The starting design is a 64-residue minibinder with no reliably predicted position on its target, a nicotinamidase-related amidase from Ruminococcus. All structures and changes in binding described here are computed predictions, not experimental observations.

Target sequence: MKNCLVIVDLQNGFINENTAHLPHKIAEFISSHDCFDSIVATRYCNTSETACFRFGGWKECMSGTLASELVSDITPYVMRSFDKTTYSGLTSEFRNFIKNECFDKMYFCGVNTDCCVLATVFSCYDSVQDCAVISDLCASTLGEEKHRNAIDLLKDNITAERVVGSCNIP

Starting binder sequence: GLSRKEGRRLIRKILPEFAAEMKAQGNDAWNKVNSKEYKELLEEKMKRDVKDPEDLEYLRSYVR

Here is the predicted structure of the unmutated complex.
Amino acid sequence: MKNCLVIVDLQNGFINENTAHLPHKIAEFISSHDCFDSIVATRYCNTSETACFRFGGWKECMSGTLASELVSDITPYVMRSFDKTTYSGLTSEFRNFIKNECFDKMYFCGVNTDCCVLATVFSCYDSVQDCAVISDLCASTLGEEKHRNAIDLLKDNITAERVVGSCNIP
Amino acid sequence: GLSRKEGRRLIRKILPEFAAEMKAQGNDAWNKVNSKEYKELLEEKMKRDVKDPEDLEYLRSYVR
Repeated sequence: MKNCLVIVDLQNGFINENTAHLPHKIAEFISSHDCFDSIVATRYCNTSETACFRFGGWKECMSGTLASELVSDITPYVMRSFDKTTYSGLTSEFRNFIKNECFDKMYFCGVNTDCCVLATVFSCYDSVQDCAVISDLCASTLGEEKHRNAIDLLKDNITAERVVGSCNIP
Repeated sequence: GLSRKEGRRLIRKILPEFAAEMKAQGNDAWNKVNSKEYKELLEEKMKRDVKDPEDLEYLRSYVR
């Protein structure tokens, strides 16, 4: 089987008390699993033109800053990064990558479970790409309740079978 | 060509080696995966350290 691991927005600016465990945990997971043909990341790269900036007044994680960089724990394993200015990572560049690689399954981890992870996974599901969320490798900067609510939504909308624990991946 | 398992093993060797070498040199590029500098330095490492032409072509297609 040809599988992809997608690490969503695991950037310095998204690390807080609720997400600080993820960089090391995801790096350990990658080191202990050899089943992924590609390991890629997405980055939210904020600009003055994004919806978050214009509508929400959110000026964090600006493109070109330290906050926008991927956490150093995972960069030794990531072959490619897909920059985005949207919640969903399924940009035209990422769609072309998926089309060219023809993955059997794509596995999602990272932040936030209730935002960019959710949006990206729904986009992939809608594109009829078999996908799963690795729930213990996701988190929300907004806390455990937001994360848990997003996991429940994912189970209901992409099937519970597609929400898996890292220990259940061979 | 390389099997999928052999290709994954090659990637898992080369990318961490690149990061370690750049860190040892005090070069911050290893942490900026999509940058022009990262891609150029990675290509230099691959050409220097990967002798088998099939392995080199595999790596180039993987990191493209």

Each round makes one substitution in the template, the best binder so far.

Round 1 introduces L15R in helix 1 and ranks worse than the starting design. A hydrophobic side chain becomes long and positively charged, but neither design has a dependable placement, so contacts cannot explain the decline.

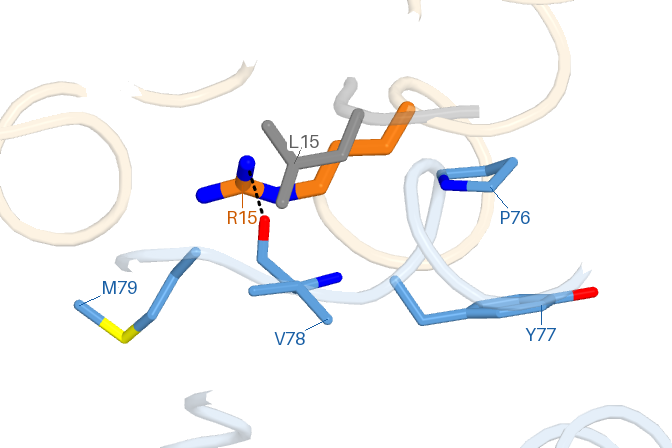
L15R is shown with target residues Pro76 to Met79, with the old side chain in gray, the new one in orange and the target's residues in blue. Here and below, any dashes link polar atoms that lie close in one sampled model; the description keeps to bonds found in a majority of the models.

In round 2, R12S also ranks worse. Serine removes the charge and most of the reach of this helix 1 side chain, and the binder's position remains uncertain.

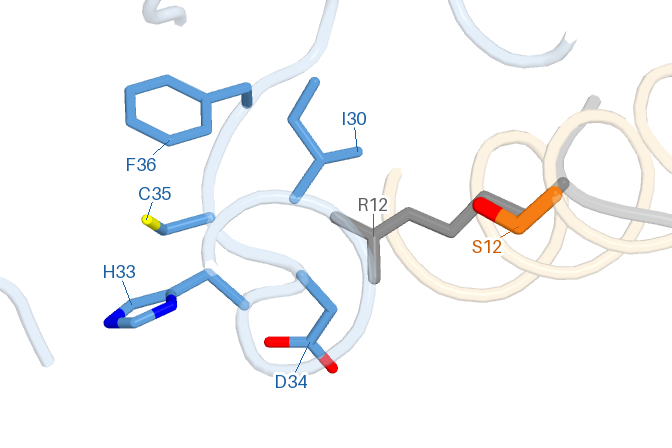
R12S is shown with target Ile30, His33 and Asp34.

Round 3 tests L15A, and the ranking worsens. There is again no interface to interpret, although the losses with both alanine and arginine suggest that leucine's hydrophobic bulk is useful.

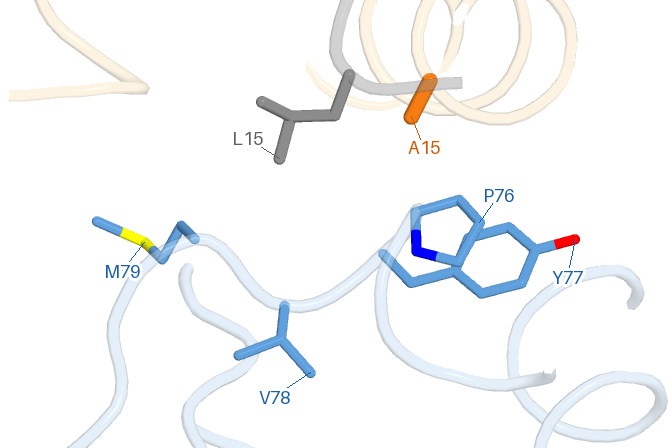
L15A is shown with target Pro76, Tyr77, Val78 and Met79.

R8Q, in round 4, ranks below the template. Glutamine keeps this helix 1 position polar but gives up the positive charge. With neither design docked convincingly, no particular contact accounts for the result.

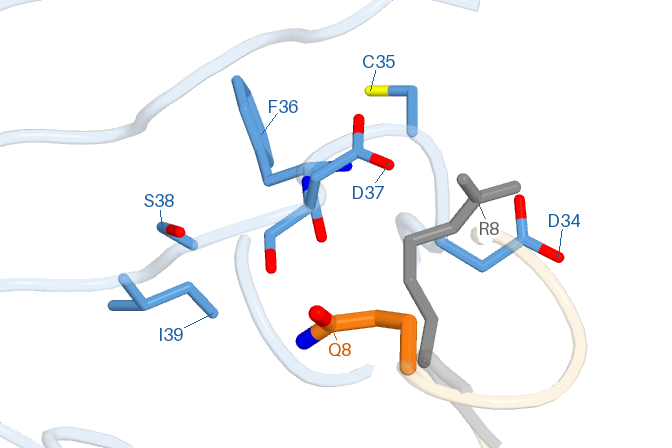
R8Q is shown with target residues Asp34 to Ile39.

Round 5, N34D, leaves the ranking about the same. Exchanging an amide for a similarly sized carboxylate in the binder's loop does not settle its placement, and the starting design remains the template.

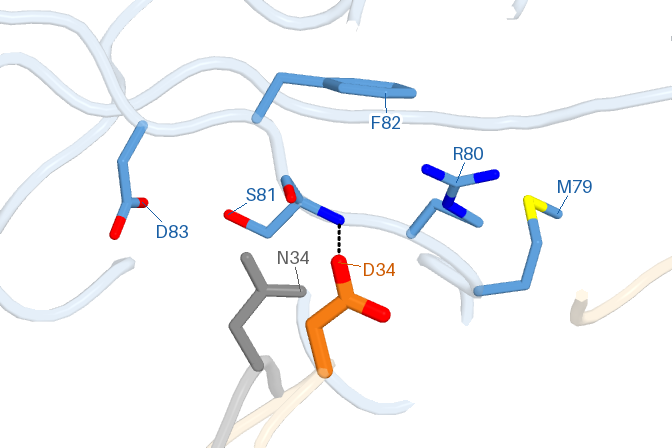
N34D is shown with target residues Met79 to Asp83.

In round 6, N31L ranks better. The binder now takes a defined position, with Leu31 in its loop resting against target Ser72. Leucine is cheaper to remove from water than asparagine, which may help the loop lie against the target. The substitution is carried forward.

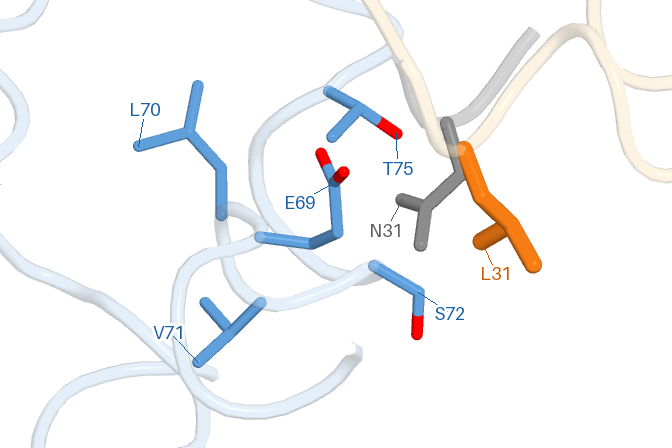
N31L is shown with target Glu69, Leu70, Ser72 and Thr75.

Round 7 makes V33A and ranks far worse than the new template. Binder Val33, in the same loop, lies against target Thr75, whereas the alanine variant cannot be placed reliably. The two methyl groups that are removed probably supply packing that holds the loop in position.

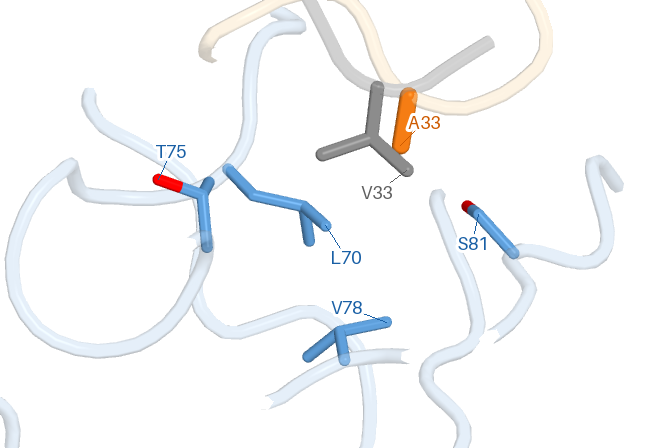
V33A is shown with target Leu70, Thr75, Val78 and Ser81.

With N34A in round 8, the design ranks far better. Binder Asn34 rests against target Ser81, while the smaller alanine only grazes Ser81 and Arg43. Nearby, the backbone of binder Trp30 gains a hydrogen bond to target Thr75, and binder Val33 gains contact with target Leu70. Farther away, binder Arg8 loses its packing against target Asp34, and binder Tyr62 loses both its packing against target Asp37 and its hydrogen bond to that residue's backbone.

A small nonpolar side chain may let the loop seat more favorably. This would fit the lack of benefit from the asparagine-sized aspartate, although that was tested on a different template. The template now carries N31L/N34A.

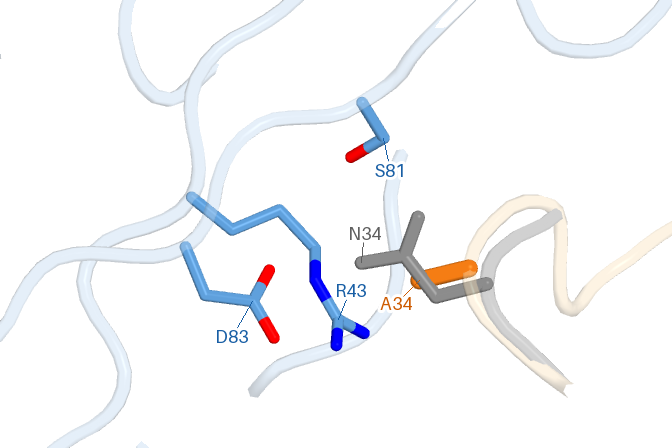
N34A is shown with target Arg43, Ser81 and Asp83.

Round 9 places V63E in helix 3, and the ranking falls sharply. Binder Val63 makes only glancing contact with target Met79 and Arg80, yet the glutamate variant has no settled position. Any attraction to Arg80 may be outweighed by the cost of bringing a charge beside the hydrophobic Met79.

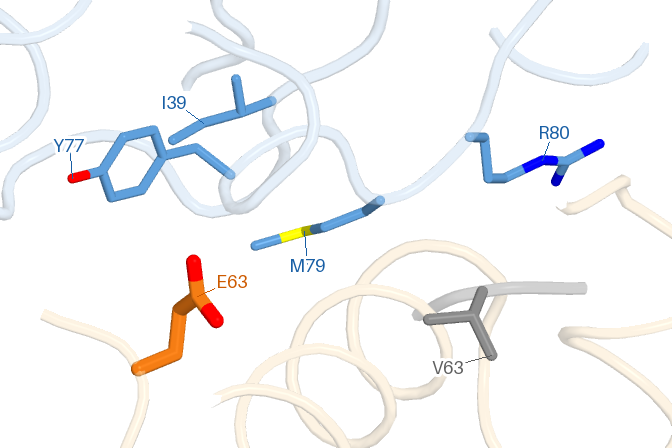
V63E, overlaid on the template's pose, is shown with target Ile39, Tyr77, Met79 and Arg80.

R64E ranks far worse in round 10. The binder's terminal Arg64 lies near target Arg80, so reversing its charge might be expected to relieve repulsion. Instead, the binder's placement becomes uncertain, a result the local contacts do not explain.

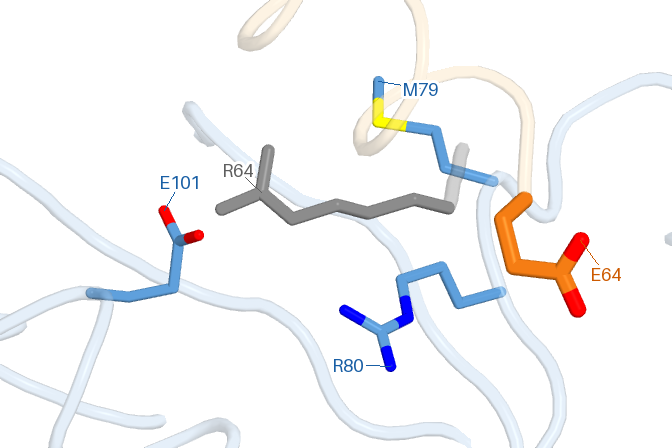
R64E, overlaid on the template's pose, is shown with target Met79, Arg80 and Glu101.

Round 11 tests R8M, which ranks much worse. Binder Arg8 donates a hydrogen bond to the backbone of target Asp34 and lies against target Asp37, forming a salt bridge with it. Methionine retains much of the length but can replace neither polar interaction, which probably explains why the variant no longer docks reliably.

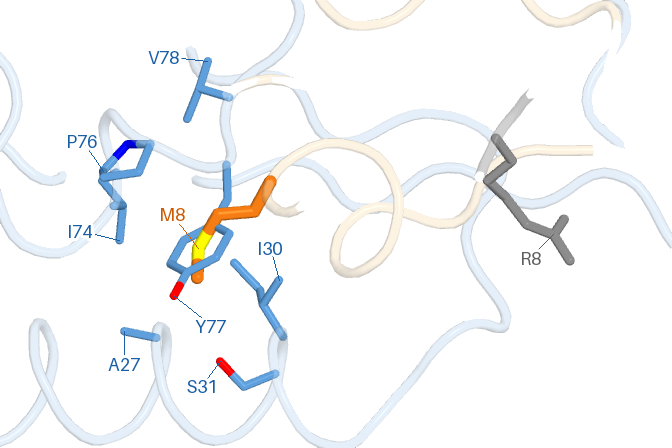
R8M, overlaid on the template's pose, is shown with target Ile30, Ser31, Pro76 and Tyr77.

In round 12, L15M ranks far below the template. Binder Leu15 makes hydrophobic contact with target Met79, and the variant loses its defined placement. Since methionine is also nonpolar and similar in size, leucine's branched, less flexible shape appears to matter.

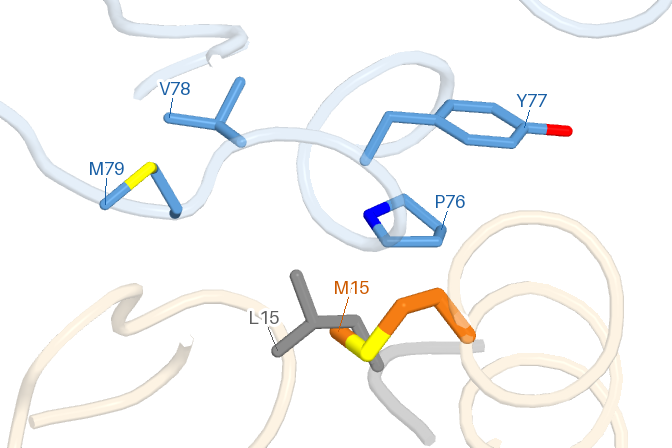
L15M is shown with target residues Pro76 to Met79.

Round 13, K32N, gives a far worse ranking. Lys32 in the binder's loop lies against target Glu69, while the asparagine variant yields no trustworthy arrangement. The shorter, neutral side chain may sacrifice both packing and general charge attraction, although the template shows no salt bridge here.

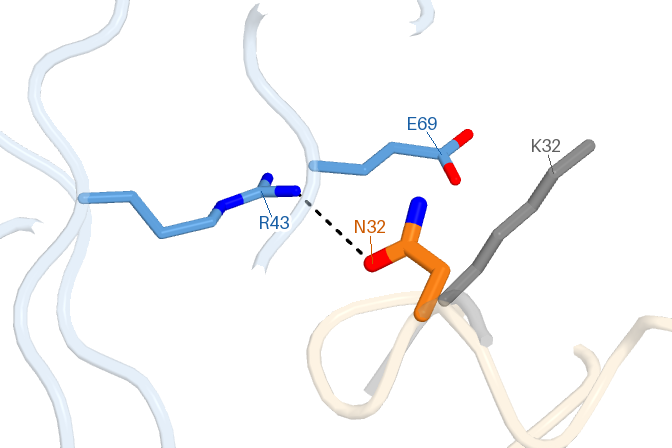
K32N is shown with target Arg43 and Glu69.

L15F, in round 14, ranks far worse. With an aromatic ring replacing the leucine that meets target Met79, the binder's position is unresolved. The ring is plausibly too large or too flat for the available space.

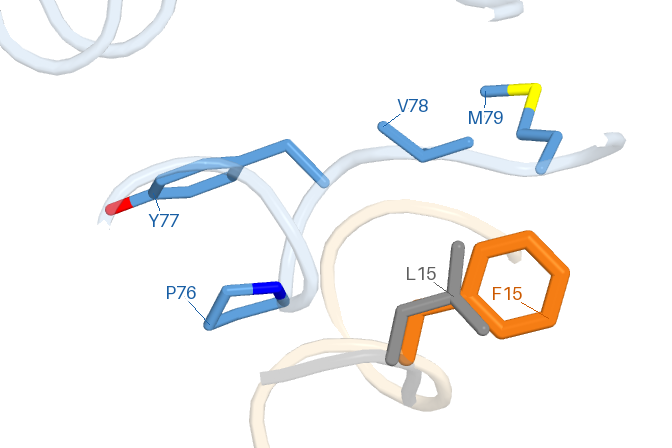
L15F, overlaid on the template's pose, is shown with target residues Pro76 to Met79.

Round 15 introduces P16L and improves the ranking. Both proline and leucine at this helix 1 position contact target Tyr77. Leucine restores the backbone amide hydrogen that proline lacks and offers the ring a larger aliphatic surface, and either could help. The gain comes despite the loss of two loop interactions, the backbone hydrogen bond between binder Trp30 and target Thr75 and the contact between binder Val33 and target Leu70. The template becomes P16L/N31L/N34A.

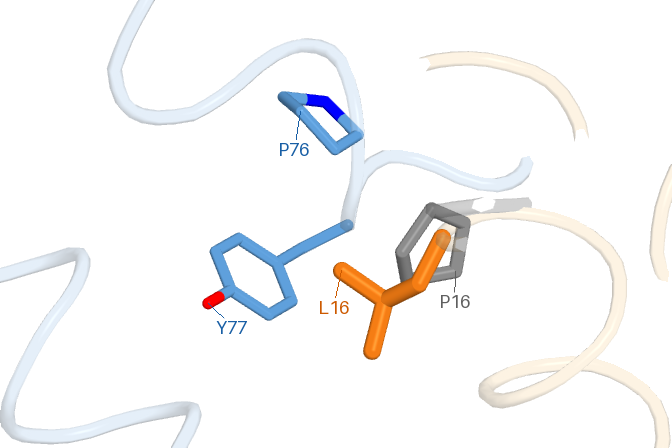
P16L is shown with target Pro76 and Tyr77.

In round 16, L15V ranks much worse than this template. Leucine reaches target Met79, whereas the shorter valine leaves the binder without a clear placement. Valine also branches closer to the backbone and is less favorable in helices. Together with the other substitutions here, this suggests a need for leucine's particular length and shape.

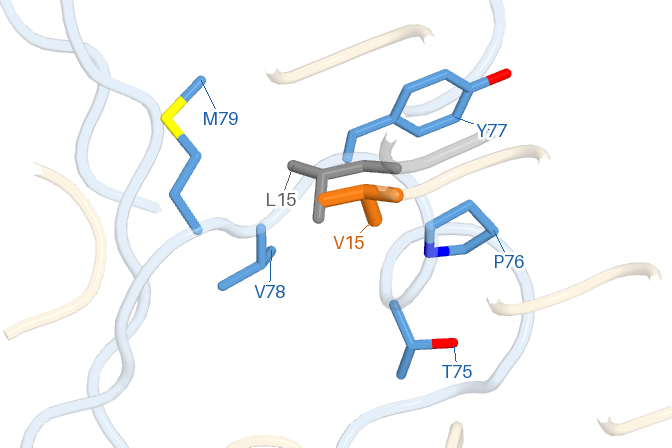
L15V is shown with target residues Thr75 to Met79.

Round 17 makes L16V, which ranks better and is kept. Valine preserves the contact with target Tyr77, and the backbone hydrogen bond between binder Trp30 and target Thr75 returns. Helix preference alone would favor leucine, so the likelier explanation is fit: a compact side chain may meet Tyr77 while letting the loop settle, without proline's constraint on the backbone.

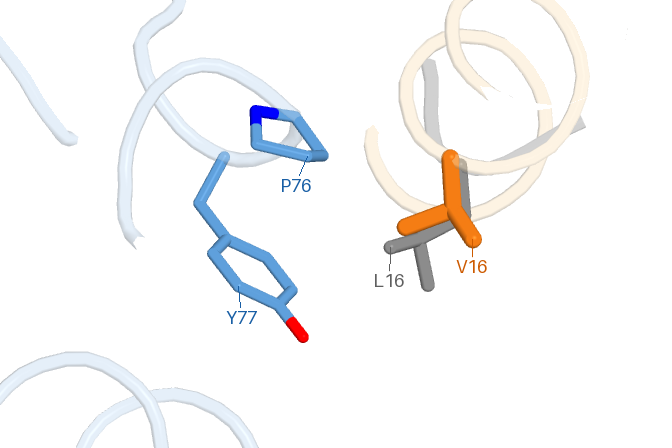
L16V is shown with target Pro76 and Tyr77.

The best design overall carries P16V/N31L/N34A. It ranks far better than the starting design and has a confidently predicted interface.

Final binder sequence: GLSRKEGRRLIRKILVEFAAEMKAQGNDAWLKVASKEYKELLEEKMKRDVKDPEDLEYLRSYVR

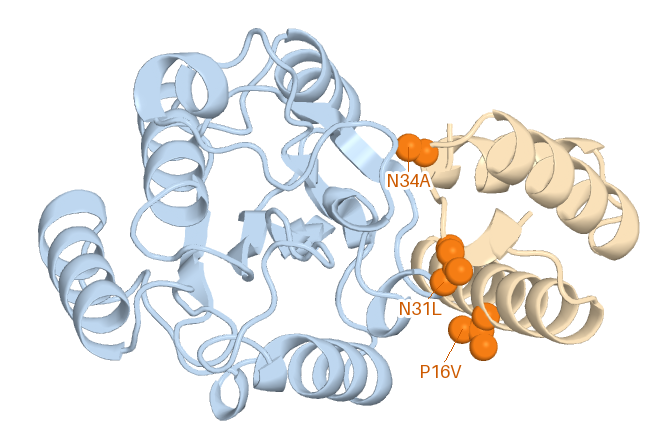
The final complex is shown with the target in pale blue, the binder in pale orange and the P16V/N31L/N34A side chains as orange spheres.

For this target, the predictions favor a binder that pairs positive charge at an acidic loop with closely fitted nonpolar side chains. On binder helix 1, Arg4, Arg8 and Arg9 form salt bridges with the target's Asp34 and Asp37 patch, while Arg12 hydrogen-bonds to the backbone of target Ile30 and His33. Arginine is preferred to the neutral replacements tried at positions 8 and 12; the roles of Arg4 and Arg9 rest on modelled contacts alone.

Target Met79 is the hydrophobic center of the site, met by binder Ile11, Leu15, Tyr62 and Val63. Position 15 favors leucine over every alternative tested, and position 16 does best with a compact valine against target Tyr77. In the binder's loop, Trp30 contacts target Ser72, Thr75 and Pro76. The rankings favor leucine at 31 against target Ser72, lysine at 32 against target Glu69, valine at 33 against target Leu70 and Thr75, and a small alanine at 34.

The predictions argue against shortening binder Lys32 or Val33, introducing glutamate at positions 63 or 64 despite the nearby target Arg80, and treating hydrophobic residues as interchangeable at position 15.